# Mutating a nanobody against a RelE/ParE family toxin

The target is a bacterial RelE/ParE family toxin from a type II toxin-antitoxin system: MPKADPNQRPTAAKHKARRRSYRIELKPSAERDLAGLERRDLLRVARKIDGLADDPRPAGAEKLSGEDDLWRIRAGDFRIIYTIRDDVLLVLVVRVGHRREVYRKR

The starting binder is a nanobody: EVQLVESGGGLVQPGGSLRLSCAASRFLLQLHSMYWVRQAPGKGLEWVSEIKPFGGSTKYPDSVKGRFTISRDNAKNTLYLQMNSLRPEDTAVYYCAAAAEPDLEEITESDLIYRGQGTLVTVSS

Co-folded model of the target and the binder:
Amino acid sequence: MPKADPNQRPTAAKHKARRRSYRIELKPSAERDLAGLERRDLLRVARKIDGLADDPRPAGAEKLSGEDDLWRIRAGDFRIIYTIRDDVLLVLVVRVGHRREVYRKR
Amino acid sequence: EVQLVESGGGLVQPGGSLRLSCAASRFLLQLHSMYWVRQAPGKGLEWVSEIKPFGGSTKYPDSVKGRFTISRDNAKNTLYLQMNSLRPEDTAVYYCAAAAEPDLEEITESDLIYRGQGTLVTVSS
């Protein structure tokens, strides 16, 4: 009966509030983009999308210029375009595309 | 970090029904192939259902086909397993899991990308 030594899980201090989890939704355009990916690419992109629930502005995230408050992160050769609504804890994924095929202008 | 939390297990008589739930946090279920797998005491893992990304097809081994139904509620980010006509041989700990299309007939712990802690189902008189 191997009991892990749960090293410290000390989190006793609620000192830094645990990050709120964002709900992630996909626009129909993003659903179509994702459904067209080969399985390995989908896995890579999905991991990045999943991470936005914990931190919608991870390292490497770039806010795109323009009026739409769009953000972009990279997953290998793919780009994930999304919006963040902090007031309702929502990340809305708008597009996913290969860097050679992403045509959104600055 | 990703969490999958199973619930709904319990003691049920043969022929009965249970519905298992798997609530996901920090993990968008619809992007992944999701599985229910089970482990009977002293046995290895056995898959009992698969659902592909984006409402894709479902798949079942012959041992549960027609009795078990996997489903997903994207709005609640929750996976379900409806189990009907339960038999004593269905007794096991049931896990909700994500994997990258493993060899289902030889699935092992190392094939699972994420897995919950499990919920116990006991089918006995």
């Amino acid at each position: 009966m191997p009991k892990a030594d749960p090293n410290q899980r000390p989190t006793a201090a609620k000192h830094k509030a645990r990050r709120r989890s964002y709900r992630i939704e996909l626009k129909p355009s993003a659903e179509r983009d994702l459904a067209g990916l080969e399985r390995r690419d989908l896995l890579r992109v999905a991991r990045k999308i999943d991470g936005l629930a914990d931190d919608p502005r991870p390292a490497g995230a770039e806010k795109l210029s323009g009026e739409d408050d769009l953000w972009r992160i990279r997953a290998g050769d793919f780009r994930i375009i999304y919006t963040i609504r902090d007031d309702v804890l929502l990340v809305l994924v708008v597009r996913v595309g290969h860097r050679r095929e992403v045509y959104r202008k600055r | 970090e990703v969490q999958l939390v199973e619930s709904g297990g319990g003691l049920v008589q043969p022929g009965g029904s249970l519905r298992l739930s798997c609530a996901a946090s920090r993990f968008l279920l619809q992007l992944h192939s999701m599985y229910w797998v089970r482990q009977a005491p002293g046995k290895g893992l056995e898959w009992v259902s698969e659902i592909k990304p984006f409402g894709g097809s479902t798949k079942y081994p012959d041992s549960v086909k027609g009795r078990f139904t996997i489903s997903r509620d994207n709005a609640k980010n929750t996976l379900y397993l409806q189990m009907n006509s339960l038999r004593p041989e269905d007794t096991a700990v049931y896990y909700c899991a994500a994997a990258a299309e493993p060899d289902l007939e030889e699935i092992t712990e190392s094939d699972l990308i994420y897995r919950g802690q499990g919920t116990l189902v006991t089918v006995s008189s």

The site combines a nonpolar patch, including target I24 and L26 on a strand and L34, A35, L42, A46 and I49 in helices, with the charged target residues R39, D50 and D54. The nanobody covers the patch with CDR1 and CDR2, while CDR3 reaches target R39. Numbering is sequential along each chain and follows no antibody scheme.

Each step makes one mutation in the template, meaning the best binder so far. All structures and outcomes are predictions from a model, and real binding may differ.

## Step 1: L31→F

Binder L31, in CDR1, rests against target A46 and I49. With phenylalanine there, the design comes out far behind in the prediction. The model cannot place it reliably, so its contacts are unknown, but a rigid ring may not fit where leucine does.

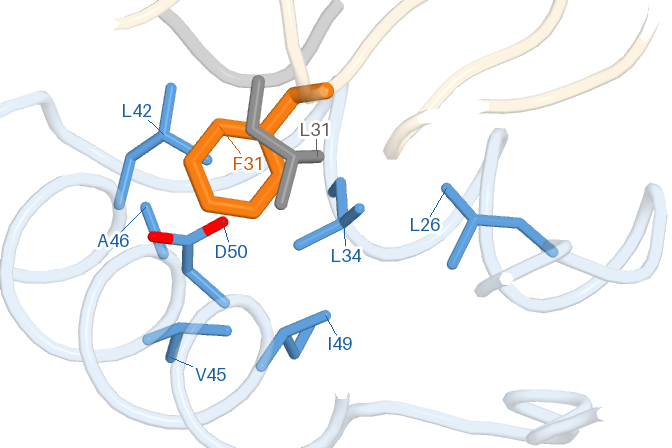
L31→F, with the old side chain in gray, the new one in orange and target residues, including A46 and I49, in blue. Each close-up shows one of several predicted models, with close polar atoms joined by dashes; a bond that most other predictions lack is treated as absent in the text.

## Step 2: H32→F

Binder H32, also in CDR1, hydrogen-bonds to target D50. Phenylalanine is predicted to impair binding severely. No dependable pose emerges. The new ring has no nitrogen to offer the aspartate, which probably accounts for the loss.

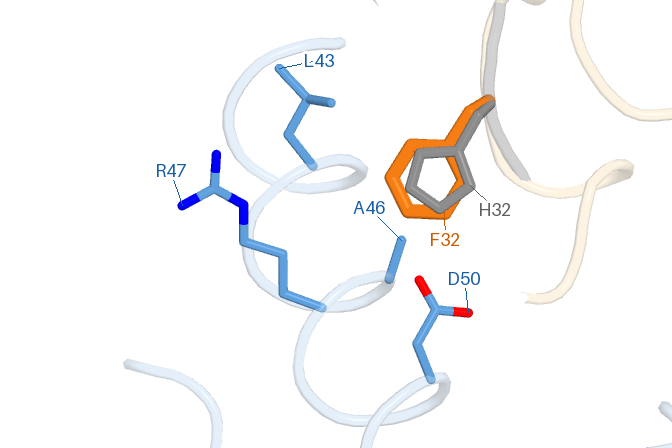
H32→F, laid onto the template's pose, with target L43, A46, R47 and D50.

## Step 3: L31→W

Tryptophan replaces the binder leucine that touches target A46 and I49. By the model, this variant is much less likely to bind. Its position on the toxin is uncertain. As with phenylalanine, the likely trouble is aromatic bulk against the helix.

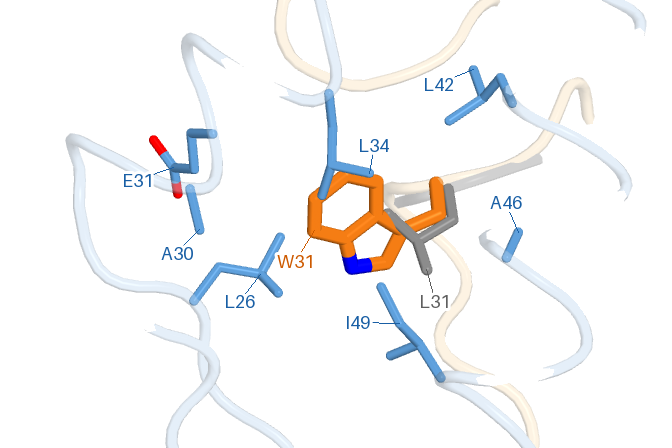
L31→W, superimposed on the template's pose, near target L34, L42, A46 and I49.

## Step 4: F54→Y

In CDR2, binder F54 lies against target L34, A35 and L42. Tyrosine adds a single hydroxyl, and the design falls far behind in the prediction. There is no trustworthy pose to inspect, though a polar group may be costly to bury among these nonpolar residues.

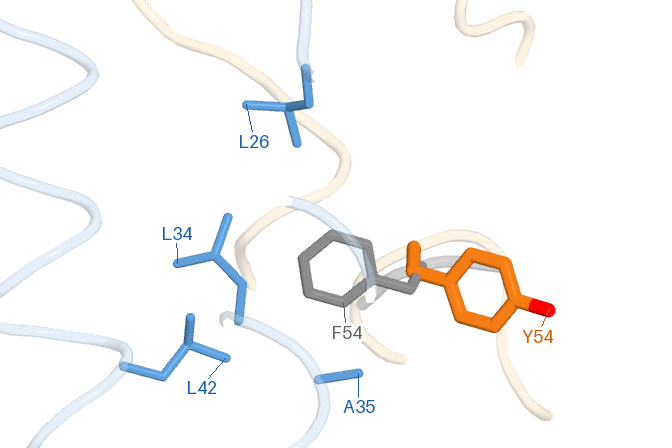
F54→Y, laid onto the template's pose, with target L26, L34, A35 and L42.

## Step 5: P53→E

Binder P53, in CDR2, contacts target R39 and L42. Glutamate is predicted to impair binding, and the model settles on no clear arrangement. An acid could in principle pair with the arginine, but proline's nonpolar ring and its restraint on the loop may be worth more.

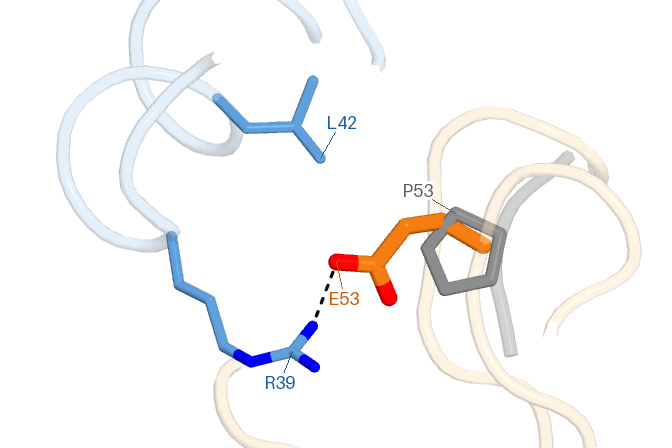
P53→E beside target R39 and L42.

## Step 6: L28→V

Binder L28, in CDR1, touches target I24 and L26 and makes a backbone hydrogen bond to target D50. Valine comes out ahead in the prediction, and this variant becomes the template.

V28 keeps the hydrogen bond and the contact with target I24 but no longer reaches target L26. Binder R26 also gains a contact with target A53. A shorter side chain may let the loop sit more comfortably against the toxin.

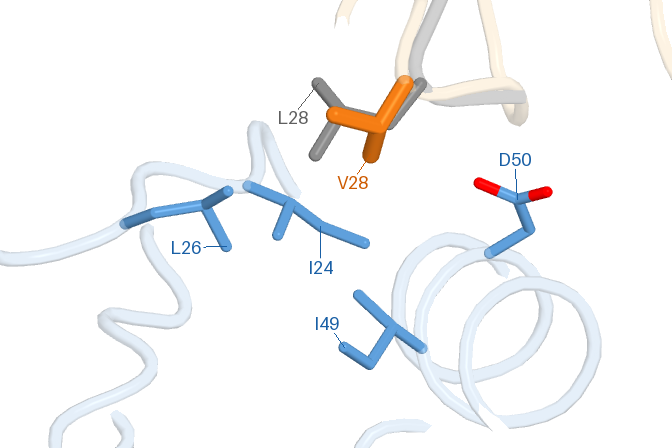
L28→V with target I24, L26, I49 and D50.

## Step 7: V28→Y

Binder V28, with its side chain on target I24 and its backbone bonded to target D50, now becomes tyrosine. The model rates binding as far less likely and offers no reliable pose. Taken with the ranking of valine over leucine, this suggests that room beside the strand is limited.

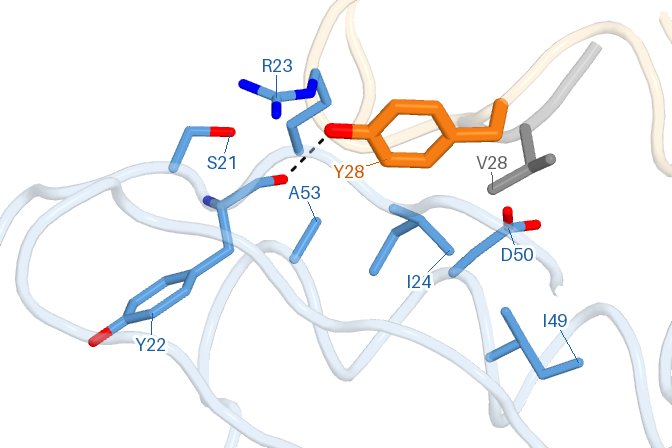
V28→Y near target Y22, R23, I24, D50 and A53.

## Step 8: F54→R

Arginine takes the place of binder F54, whose ring meets target L34, A35 and L42. Predicted binding is greatly impaired. The complex is too uncertain to read, but the nonpolar patch presumably cannot repay the cost of stripping water from a charge.

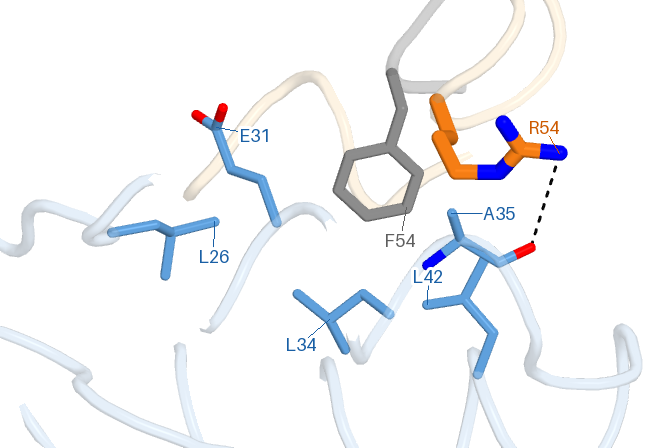
F54→R with target E31, L34, A35 and L42.

## Step 9: L31→W

Tryptophan again replaces binder L31 over target A46 and I49, this time in the template carrying V28. It lands far behind in the prediction, with no well-defined pose. Shortening binder residue 28 apparently frees no useful space for the double ring.

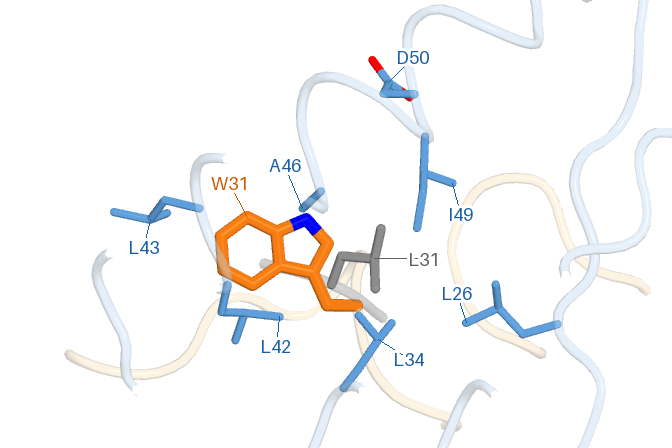
L31→W among target L26, L34, L42, A46 and I49.

## Step 10: F27→L

Binder F27, in CDR1, only grazes target D50. Leucine is predicted to improve binding, so L27 joins V28 in the template.

The new residue makes equally little contact, and binder R26 loses its contact with target A53. The contacts do not explain the gain; an effect on the loop's own shape is one possibility.

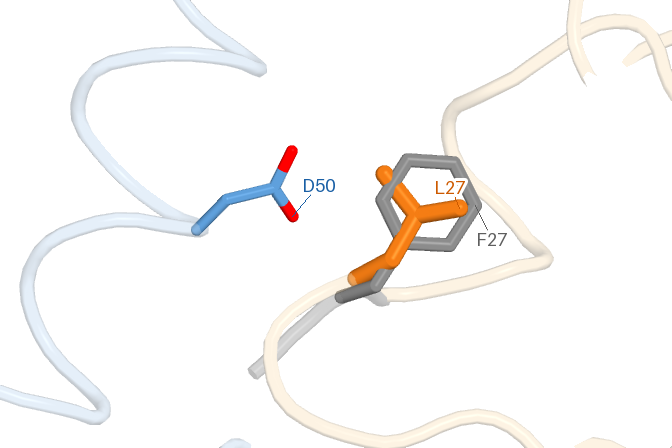
F27→L beside target D50.

## Step 11: A100→G

Binder A100, in CDR3, just brushes target L43. Trimming it to glycine leaves the prediction about level, and the template keeps alanine. G100 has no consistent contact with the toxin, while binder R26 picks up target A53 and binder P53 picks up target R39. The methyl group seems to matter little, and added contacts need not mean a better design.

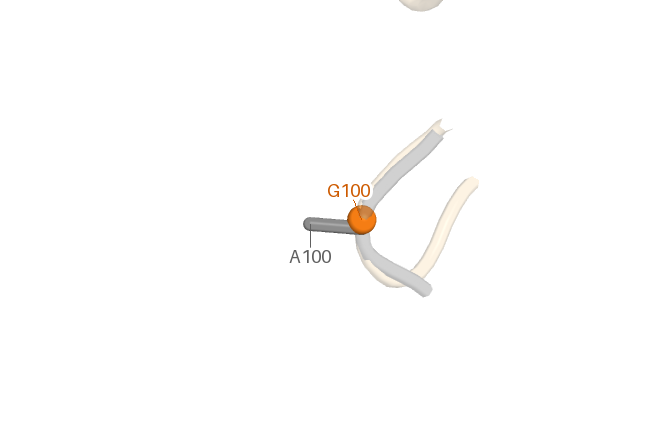
A100→G, with the template laid onto the variant's pose and no target residue near enough to draw.

## Step 12: L31→V

Binder L31, lying across target A46 and I49, is shortened to valine. This design is much less likely to bind, by the model. V31 still meets target A46 but falls short of I49. Since larger residues also fare badly, the position appears to need a close fit, with enough reach and no excess bulk.

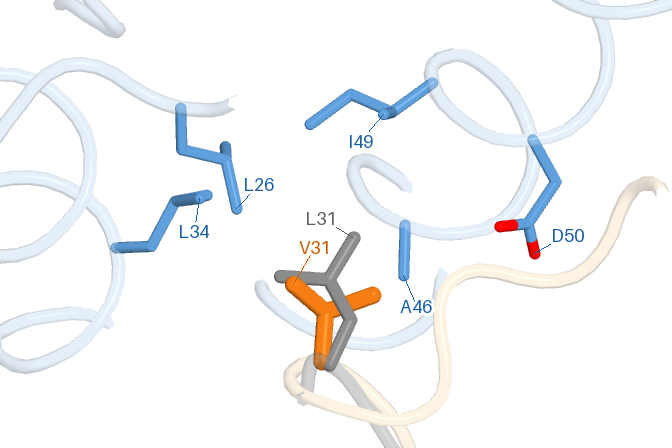
L31→V with target L26, L34, A46 and I49.

## Step 13: F54→D

In the current template, binder F54 contacts target E31, L34, A35 and L42. Aspartate comes out behind in the prediction. D54 makes no lasting contact, although binder P102 now touches target R39. A short, charged side chain is probably unable to cover the nonpolar patch.

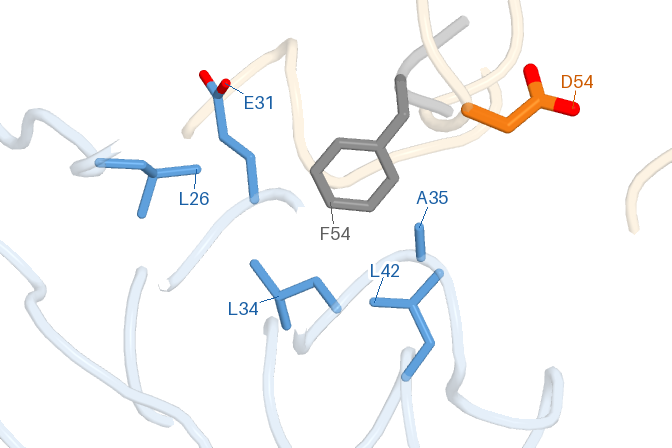
F54→D with target E31, L34, A35 and L42.

## Step 14: E101→D

Binder E101, in CDR3, leans on target R39 and forms a salt bridge with it. With aspartate, the model finds binding about as likely as before, so the template stays. The shorter acid has no stable contact with the target. The bridge therefore seems to contribute little, as is common for charge pairs that compete with water.

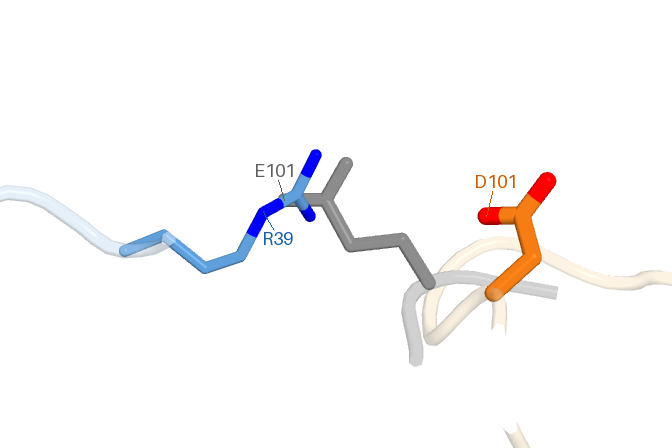
E101→D beside target R39.

## Step 15: F54→L

Leucine replaces binder F54 against target E31, L34, A35 and L42. By the model, the variant is more likely to bind, and it becomes the template.

L54 keeps the three nonpolar partners and drops target E31. Elsewhere, binder L31 gains target L26 and binder P102 gains target R39. A smaller, still hydrophobic side chain may fit the patch better and let the neighboring loops settle in.

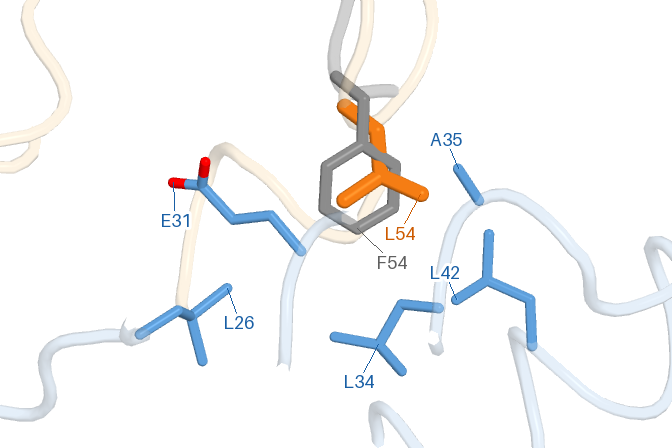
F54→L with target L26, E31, L34, A35 and L42.

## Step 16: L31→I

Binder L31 now touches target L26, A46 and I49. Its isomer, isoleucine, is predicted to impair binding sharply. I31 retains target A46 and I49 but loses L26. Binder L54 also parts from target L42, and binder P102 from target R39.

Size is unchanged, so shape is the likely cause. Like valine, isoleucine branches next to the backbone, which may shift how the whole binder sits.

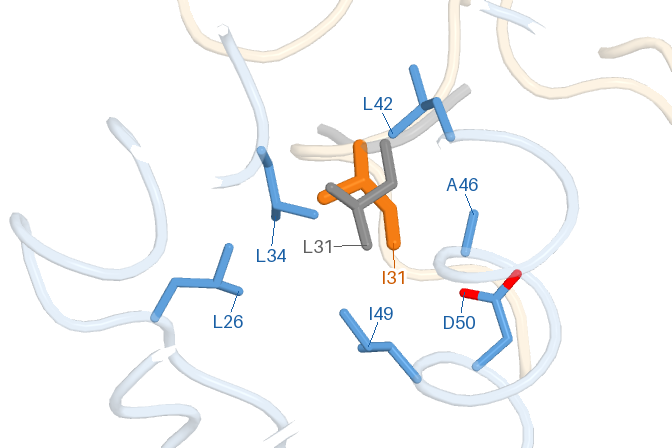
L31→I with target L26, L42, A46 and I49.

## Step 17: H32→F

Binder H32, still hydrogen-bonded to target D50, becomes phenylalanine in the template carrying L27, V28 and L54. The variant trails far behind in the prediction.

F32 lies against target L43, A46 and D50 without the hydrogen bond. Binder K52 comes close to the like-charged target R39, which loses its contact with binder P102. Nonpolar packing seems a poor substitute for a polar partner to the aspartate.

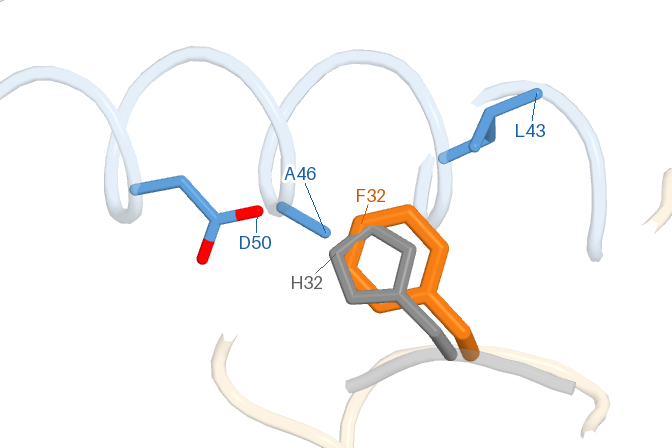
H32→F with target L43, A46 and D50.

## Step 18: L27→Y

Binder L27 has only a glancing contact with target D50. Tyrosine makes binding far less likely, according to the model, and leaves the pose unresolved. Contacts give no explanation, though leucine's lead over both aromatic residues suggests that the loop prefers less bulk here.

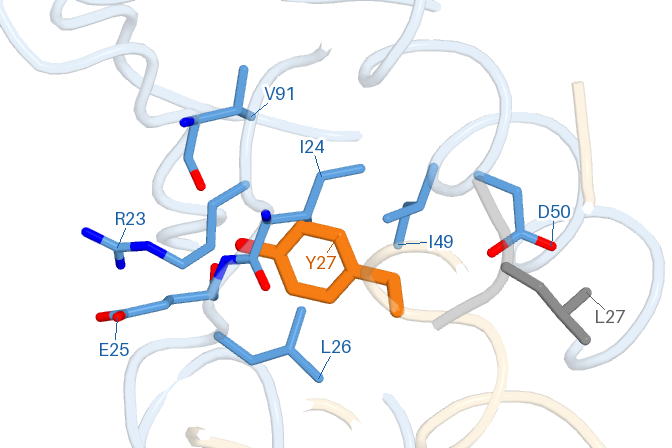
L27→Y, superimposed on the template's pose, near target I24, L26, I49 and D50.

## Step 19: L54→Y

Binder L54, seated on target L34, A35 and L42, becomes tyrosine. The mutation is predicted to impair binding greatly, and the template keeps leucine.

Y54 holds those contacts and adds target E31, while target L26 now touches binder Q30 instead of binder L31. The larger ring and its polar tip may disturb the packing of nearby CDR1.

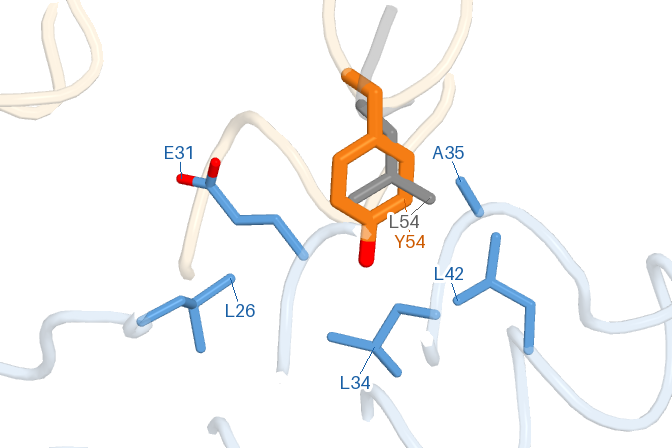
L54→Y with target L26, E31, L34, A35 and L42.

## The design with F27→L, L28→V and F54→L

The best design of the series carries these three mutations: EVQLVESGGGLVQPGGSLRLSCAASRLVLQLHSMYWVRQAPGKGLEWVSEIKPLGGSTKYPDSVKGRFTISRDNAKNTLYLQMNSLRPEDTAVYYCAAAAEPDLEEITESDLIYRGQGTLVTVSS

It comes out far ahead of the starting binder in the prediction, and its interface is modelled with confidence.

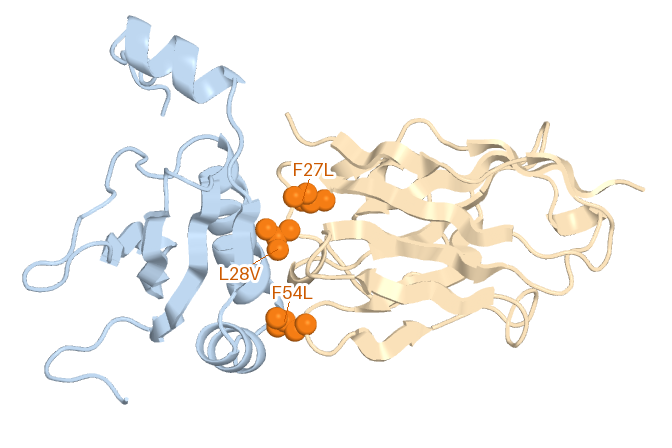
The whole final complex, with the target in pale blue, the binder in pale orange and the side chains of binder L27, V28 and L54 as orange spheres.

## What this target wants from a binder

The predictions favor compact aliphatic side chains on the toxin's nonpolar patch. Binder position 31, over target L26, A46 and I49, calls for leucine: aromatic rings, valine and even isoleucine all fall far behind. At binder position 54, over target L34, A35 and L42, leucine ranks above phenylalanine, and both rank above tyrosine and the charged residues tried. Valine is preferred at binder position 28 against target I24, and leucine at position 27 despite its minimal contact.

The predictions also favor keeping binder H32 as a hydrogen-bond partner for target D50, and binder P53 against target L42. Binder R26 forms a salt bridge with target D54, though no mutation tests its worth. In CDR3, small changes at binder A100 and E101 make little predicted difference.

By the model, the things to avoid are aromatic bulk at binder positions 27, 28 and 31, phenylalanine at 32, glutamate at 53, and a charge or hydroxyl at 54.